# Designing an antibody against a GYD domain-containing protein

Target, a GYD domain-containing protein: MTTYVLLLNWTELGIRNVRESPKRLDAARRQLEEMGGSFKDFYLTMGEHDMVAICEAPDDAVAARFAITLGMNGNVRTRTLKAFPEAAYRELIGTL

Starting Fv, numbered sequentially along each chain: VH: EVQLVESGGGLVQPGGSLRLSCAASGFTYENPEDHWVRQAPGKGLEWVASISVSLGYISYADSVKGRFTISADTSKNTAYLQMNSLRAEDTAVYYCAREDDPDLDSMYVLDYWGQGTLVTVSS VL: DIQMTQSPSSLSASVGDRVTITCRASQSIANYLAWYQQKPGKAPKLLIYSASKLQSGVPSRFSGSRSGTDFTLTISSLQPEDFATYYCQQGYSLPLTFGQGTKVEIK

Co-folded model of the target and the binder:
Amino acid sequence: MTTYVLLLNWTELGIRNVRESPKRLDAARRQLEEMGGSFKDFYLTMGEHDMVAICEAPDDAVAARFAITLGMNGNVRTRTLKAFPEAAYRELIGTL
Amino acid sequence: EVQLVESGGGLVQPGGSLRLSCAASGFTYENPEDHWVRQAPGKGLEWVASISVSLGYISYADSVKGRFTISADTSKNTAYLQMNSLRAEDTAVYYCAREDDPDLDSMYVLDYWGQGTLVTVSS
Amino acid sequence: DIQMTQSPSSLSASVGDRVTITCRASQSIANYLAWYQQKPGKAPKLLIYSASKLQSGVPSRFSGSRSGTDFTLTISSLQPEDFATYYCQQGYSLPLTFGQGTKVEIK
Repeated sequence: MTTYVLLLNWTELGIRNVRESPKRLDAARRQLEEMGGSFKDFYLTMGEHDMVAICEAPDDAVAARFAITLGMNGNVRTRTLKAFPEAAYRELIGTL
Repeated sequence: EVQLVESGGGLVQPGGSLRLSCAASGFTYENPEDHWVRQAPGKGLEWVASISVSLGYISYADSVKGRFTISADTSKNTAYLQMNSLRAEDTAVYYCAREDDPDLDSMYVLDYWGQGTLVTVSS
Repeated sequence: DIQMTQSPSSLSASVGDRVTITCRASQSIANYLAWYQQKPGKAPKLLIYSASKLQSGVPSRFSGSRSGTDFTLTISSLQPEDFATYYCQQGYSLPLTFGQGTKVEIK
């Protein structure tokens, strides 16, 4: 399982219908589970991004497919970061 | 006048298949959310599956996951429930219900219901 | 999954009585609770959404309220046509879940 950070912004369409956003989250959570992944955390955020999600997926192809699937309805724009949880970060740094 | 009409119920043997249809008419909201809810004889209501084409979700109850498939044809304003590998415990009246409230001050609410179609799974 | 515990399972009352049905959620669901009425041989009908908002065409003798995770449907003056089974339903998240129902019988 690989960890990803999704930085999300509503499009114009997404914010116009923002009351549906919790249902879109439920849909996204279920879709990722069906692809073999899971949501770890989700936040409504203030600042440059509207939402942040911490997700796990089996590999980069699944993470990419999920991010594309999220965008296809036109409600959000995503930026995806491949992430190393703290233990993996400590191991990586320890090899320098 | 808005209307939901289920069809496709009947008697089937265990392991068999049925396809239910829910034809909608009179609705003006273009982004409906369709649900299937079943009721075994003398029992309460049990949610089965949901679909929204506009929101991009499909979801199933654990009891039917892998056996049932929900779909929608928006050009025909019709939702479908394909039921495979049927079991005796799937015997119920199956209702389609629609979430078609543009108010958006509620989340999952079932505004409109069809009359139901009976599915009997019996040897 | 969010469990909805509905009580009582049945009750008998006279025309004109005040009837109260309760539903408790296993976790916070905010105001995302609906009440349905089902008469024998008929489909359910939405009465109350968002815990306390009356659906169009529903008589004003029906009302809903919330206290934390406890929800109440009240019929202020029971009428003969109110003989039915009542269900609560959480609409907070999938999977959707219903209470087990309350059968209201008129004496």

All structures are computer models, and the binding outcomes drawn from them are predictions, not measurements.

## Step 1

Problem: The starting design has no reliable pose, so its contacts are unknown. What does VH L55I + VH S59F + VL S93R do?

Solution: It ranks better and becomes the reference. VH I55 packs against target E20, K23 and R24, and VH F59 against target D26 and R30. These contacts may anchor the antibody on the helical surface, although VL R93 sits near the like-charged target R29.

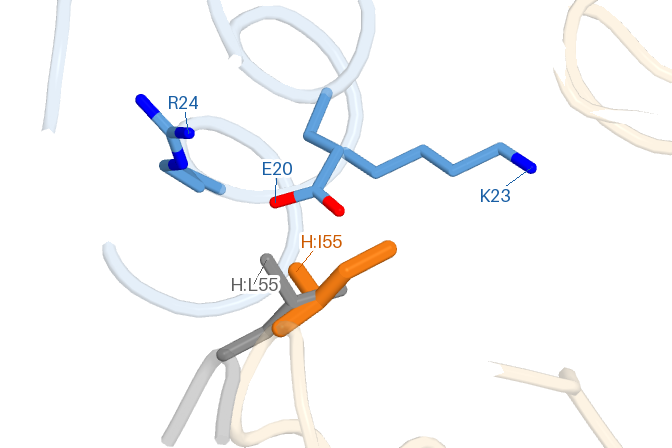
VH L55I beside target E20, K23 and R24, with the old side chain gray, the new one orange and target residues blue. The close-ups each come from a single predicted structure, whose polar contacts are dashed; the description keeps to bonds found in a majority of the models.

## Step 2

Problem: VH Y108 packs against target K23 and D26 and hydrogen-bonds to D26, while VH Y29 and S54 make no steady contact. How does VH Y29F + S54I + Y108P fare?

Solution: Computed binding drops sharply, and no reliable pose remains. Proline cannot supply the tyrosine's hydrogen bond and may distort CDR-H3.

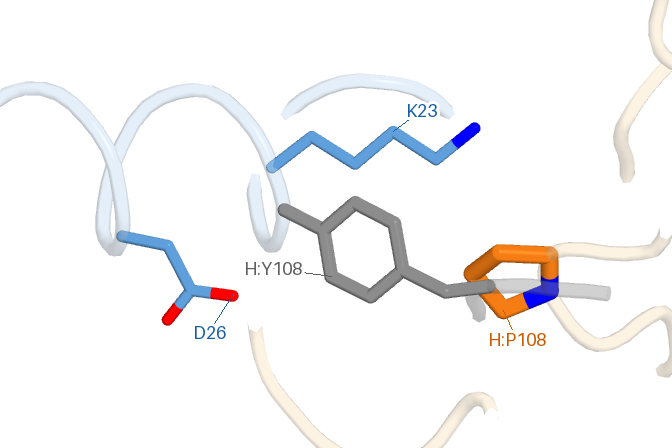
VH Y108P with target K23 and D26.

## Step 3

Problem: VH E33 forms a salt bridge with target K23, VH G56 grazes target A27, and VH F59 lies against target D26 and R30. What follows from VH E33I + G56Q + F59N?

Solution: The set is predicted to be deleterious, and the pose becomes uncertain. Losing both a charge partner and an aromatic surface could explain this.

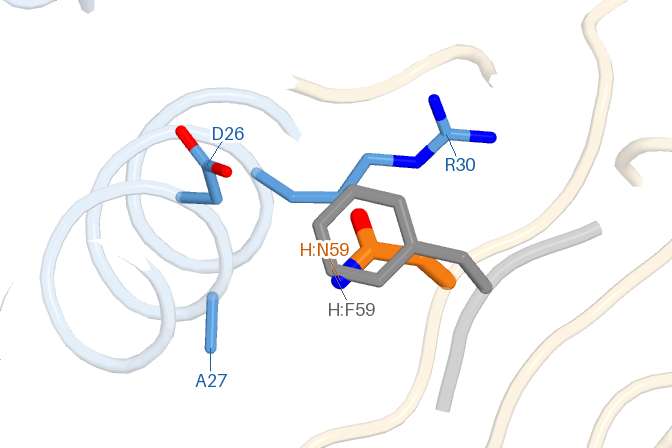
VH F59N with target D26, A27 and R30.

## Step 4

Problem: VH P102 brushes target R19, while VH F59 and Y108 both touch target D26. What about VH F59S + P102S + Y108V?

Solution: It ranks much worse, with no dependable pose. The smaller side chains probably cannot cover what the two aromatic rings did.

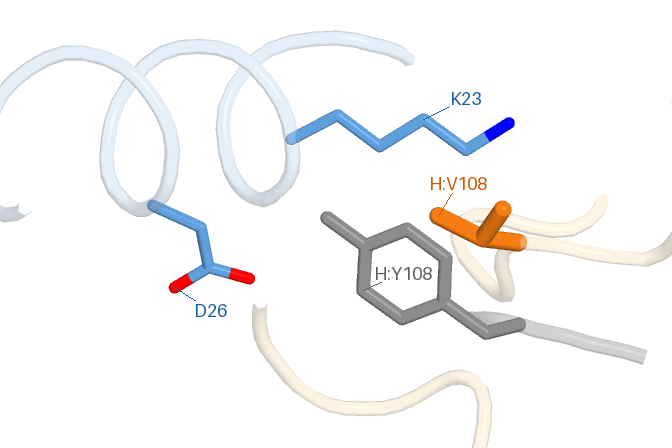
VH Y108V with target K23 and D26.

## Step 5

Problem: VH Y57 packs against target K23 and A27, and VH Y108 hydrogen-bonds to target D26. What happens when VH Y57F + Y108F removes their hydroxyls?

Solution: Computed binding falls steeply and the pose is unresolved. Both rings survive, so at least one hydroxyl appears important, plausibly the one bonded to target D26.

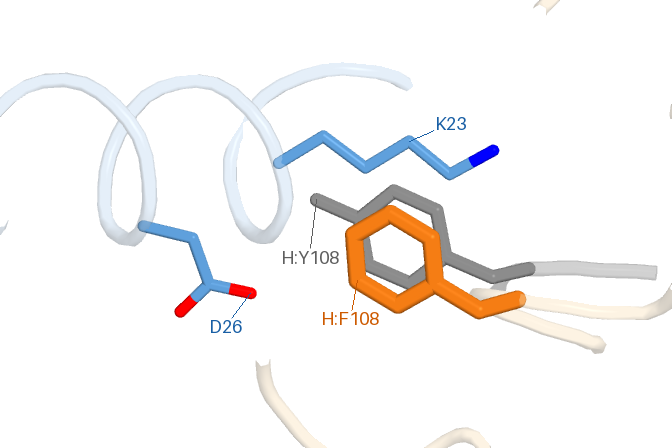
VH Y108F with target K23 and D26.

## Step 6

Problem: VH G56, Y57 and F59 in CDR-H2 together contact target K23, D26, A27 and R30. How does VH G56A + Y57Q + F59I compare?

Solution: It is predicted to be strongly deleterious, leaving no trustworthy pose. Flat rings may suit this helical face better than flexible or branched side chains.

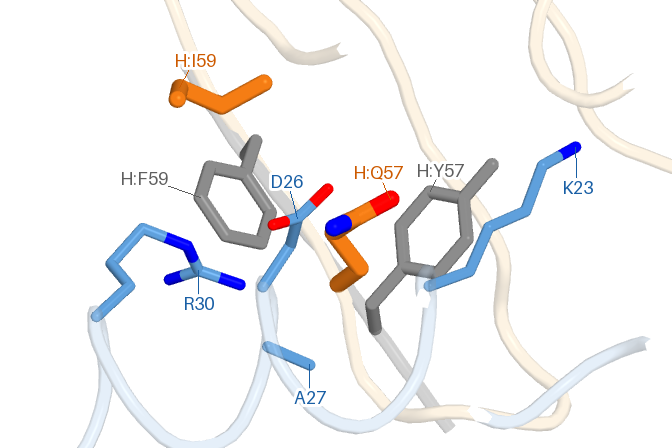
VH Y57Q + F59I with target K23, D26, A27 and R30.

## Step 7

Problem: The rings of VH Y57, F59 and Y108 span the target from K23 to R30. What is the effect of VH Y57S + F59M + Y108L?

Solution: The variant ranks far worse and finds no settled pose. Methionine and leucine are hydrophobic, but that seems insufficient with three rings and two hydroxyl contacts or sites altered at once.

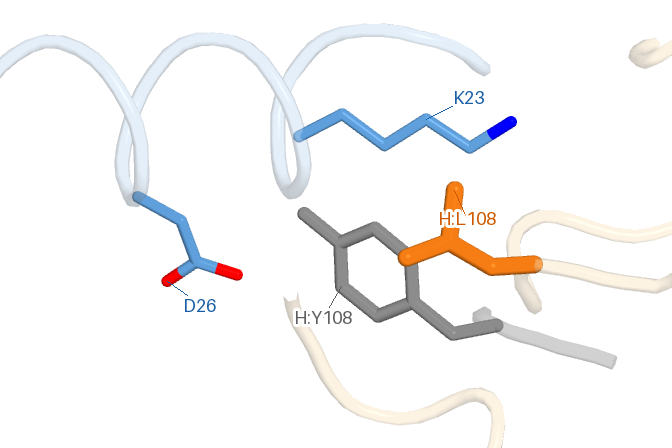
VH Y108L with target K23 and D26.

## Step 8

Problem: VH I55 rests on target E20, K23 and R24, and VH Y108 on target K23 and D26. Where does VH I55Q + Y108E lead?

Solution: Computed binding goes far down, and the placement is uncertain. Glutamine may pack poorly against the nonpolar stems of these charged residues, and glutamate may repel target D26.

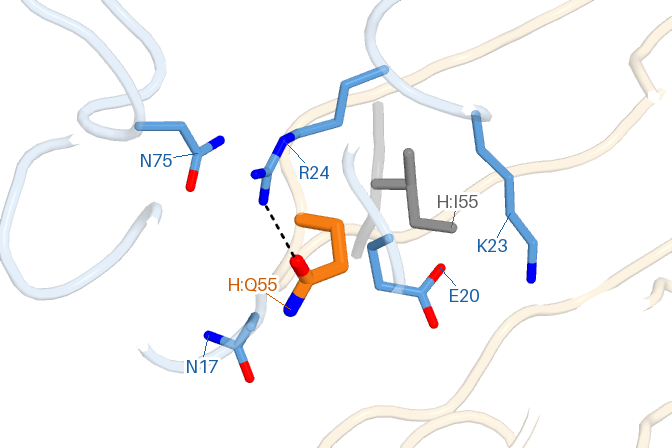
VH I55Q with target N17, E20, K23, R24 and N75.

## Step 9

Problem: VH E33 pairs with target K23, VH M107 packs against target P22 and has a backbone hydrogen bond with K23, and VL L94 grazes target D26. What does VH E33D + VH M107Y + VL L94D do?

Solution: The set is predicted to be beneficial and becomes the reference. VH D33 keeps the salt bridge. VH Y107 packs against target R19, P22 and K23 and hydrogen-bonds to the R19 backbone. VL D94 forms a salt bridge with target R30 and touches the like-charged D26. The gains apparently outweigh that repulsion and VH Y57's lost contact with target K23.

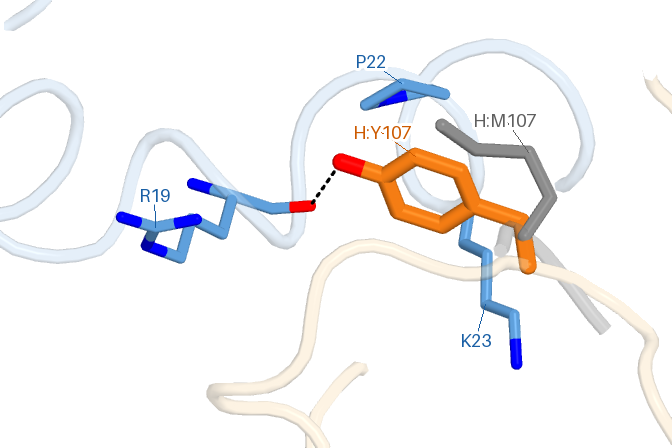
VH M107Y with target R19, P22 and K23.

## Step 10

Problem: VH I55 touches target E20, K23 and R24, VL R93 lies near target R29, and VL D94 pairs with target R30. How does VH I55L + VL R93S + VL D94L fare?

Solution: It ranks much worse, without a reliable pose. Losing the salt bridge and isoleucine's shape may cost more than removing nearby like charges saves.

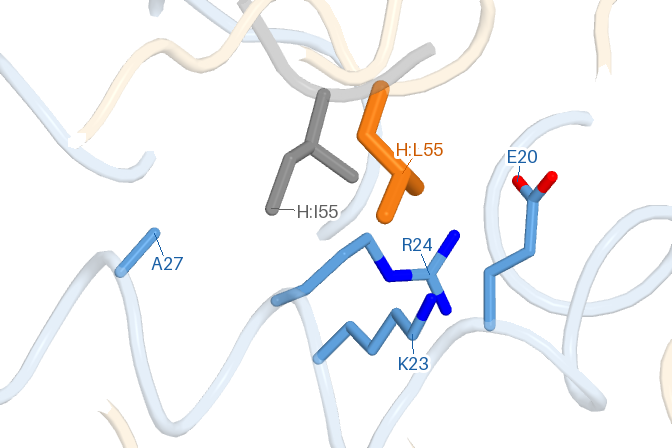
VH I55L with target E20, K23, R24 and A27.

## Step 11

Problem: Neither VH V53 nor VL G91 steadily contacts the target. What comes of VH V53L + VL G91T?

Solution: Computed binding rises sharply, making this the reference. The new residues make no steady contact either. However, VH Y60 gains a backbone hydrogen bond with target R30, and VL D94 gains one with target D26 while shedding their charge clash. The mutations may act indirectly by reshaping the loops.

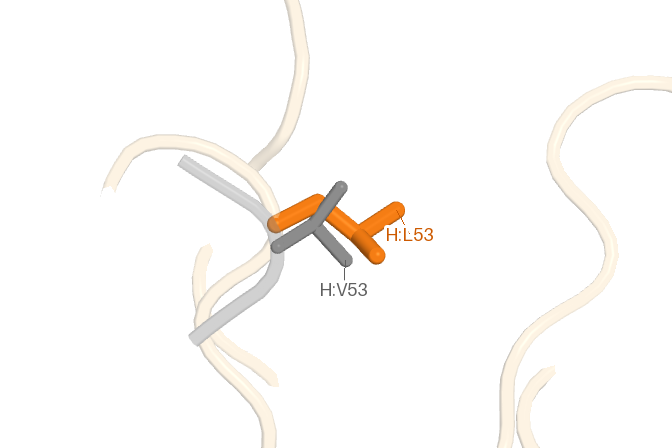
VH V53L, with no target residue close enough to draw.

## Step 12

Problem: VH S54 skims target E20, VH Y108 hydrogen-bonds to target D26, and VL R93 neighbors target R29. What about VH S54Y + VH Y108W + VL R93S?

Solution: The set is predicted to be highly deleterious, and the pose is in doubt. Tryptophan lacks the tyrosine hydroxyl, and either enlarged side chain may crowd the interface.

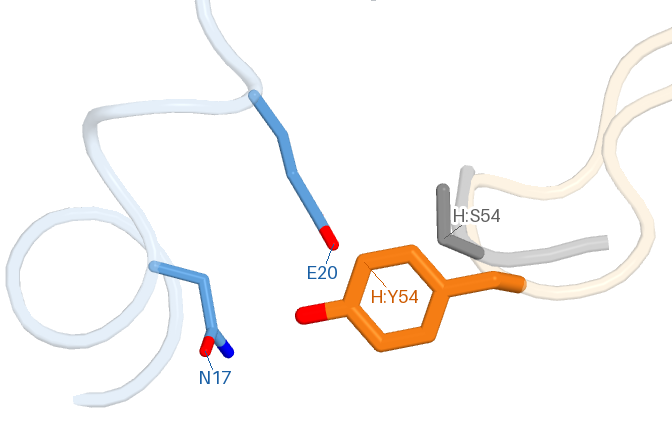
VH S54Y, laid onto the earlier design's pose, with target N17 and E20.

## Step 13

Problem: VH I58, VH D105 and VL K53 have no steady target contacts. What does VH I58T + VH D105G + VL K53T do?

Solution: It ranks better and becomes the reference. None of the replacements steadily touches the target, and VH Y108 stops packing against target D26 while keeping its hydrogen bond. The contacts do not explain the gain.

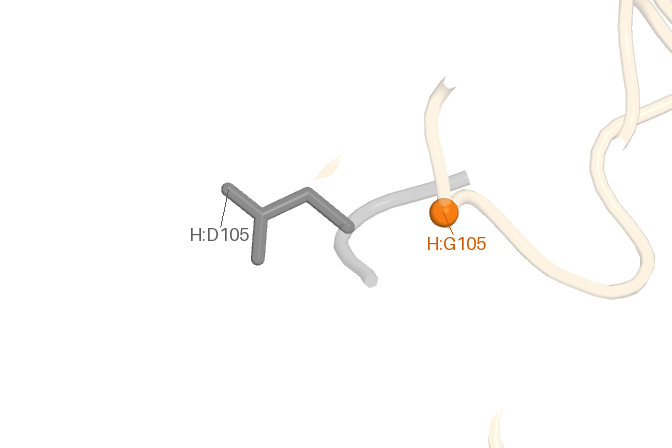
VH D105G, with the old binder laid onto the new pose and no target residue close enough to draw.

## Step 14

Problem: VH F59 covers target D26, A27 and R30, while VL D94 has a backbone hydrogen bond with target D26 and a salt bridge with R30. How does VH F59L + VL D94V compare?

Solution: Computed binding goes down substantially. VH L59 reaches only target R30, and VL V94 merely packs against target D26 and R30. VH Y108 regains packing on target D26, but VH D33 loses it on target K23, as does VH Y57 on target R30 and Q31. Nonpolar contact alone seems a poor substitute for the ring and charge pair.

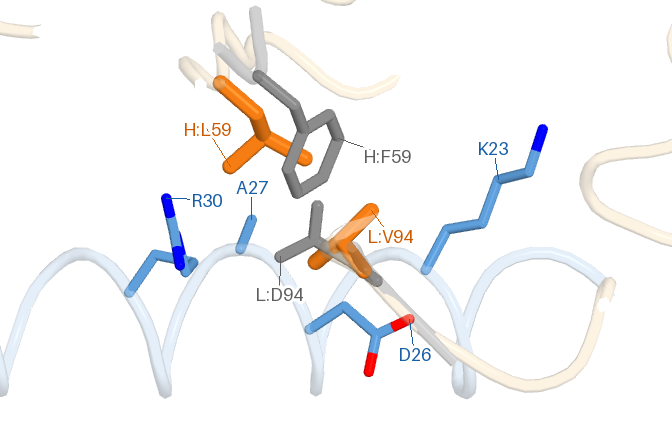
VH F59L + VL D94V with target K23, D26, A27 and R30.

## Step 15

Problem: VH P102 lightly touches target R19, and VH Y108 engages target K23 and D26. What follows from VH P102V + Y108A?

Solution: The pair ranks worse. Neither replacement holds a steady contact. VH S54 gains a hydrogen bond to target E20, but VH E99 loses its salt bridge with target K23, and VH Y107 loses its R19 hydrogen bond and P22 packing on the target. This suggests that CDR-H3 loosens as a whole.

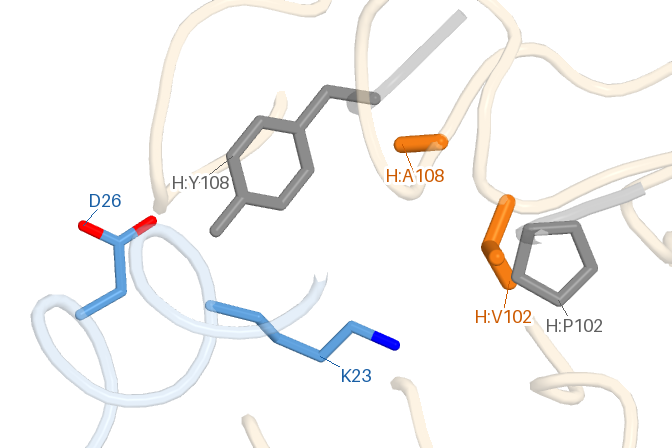
VH Y108A + P102V with target K23 and D26.

## What the predictions favor

The best design carries the mutations of steps 1, 9, 11 and 13, ranks far better than the start and has a confidently modeled interface: VH: EVQLVESGGGLVQPGGSLRLSCAASGFTYENPDDHWVRQAPGKGLEWVASISLSIGYTFYADSVKGRFTISADTSKNTAYLQMNSLRAEDTAVYYCAREDDPDLGSYYVLDYWGQGTLVTVSS VL: DIQMTQSPSSLSASVGDRVTITCRASQSIANYLAWYQQKPGKAPKLLIYSASTLQSGVPSRFSGSRSGTDFTLTISSLQPEDFATYYCQQTYRDPLTFGQGTKVEIK

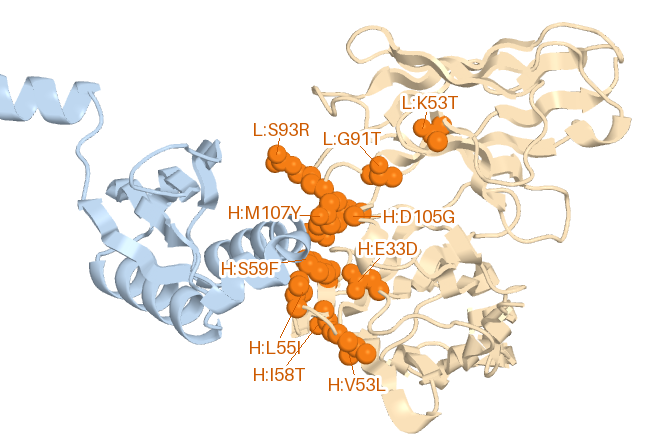
The final complex, with the target pale blue, the binder pale orange and side chains that differ from the start as orange spheres.

The predictions favor acidic partners for the target's basic residues: VH D33 and E99 for K23, and VL D94 for R30. They also favor close packing along the helical surface, with branched VH I55 against target E20, K23 and R24, and aromatic VH Y57 and F59 across target D26, A27, R30 and Q31. Tyrosines at VH 107 and 108 combine packing with hydrogen bonds to the target R19 backbone and D26. Mutations outside direct contact, such as VH V53L + VL G91T, can also help.

The models argue against replacing VH Y108, trading the CDR-H2 rings for nonaromatic side chains, or removing the salt bridges. Like charges, with VL R93 near target R29 and VH K65 near target R30, appear tolerated. Because every step combines mutations, these preferences are inferred from groups rather than established for single residues.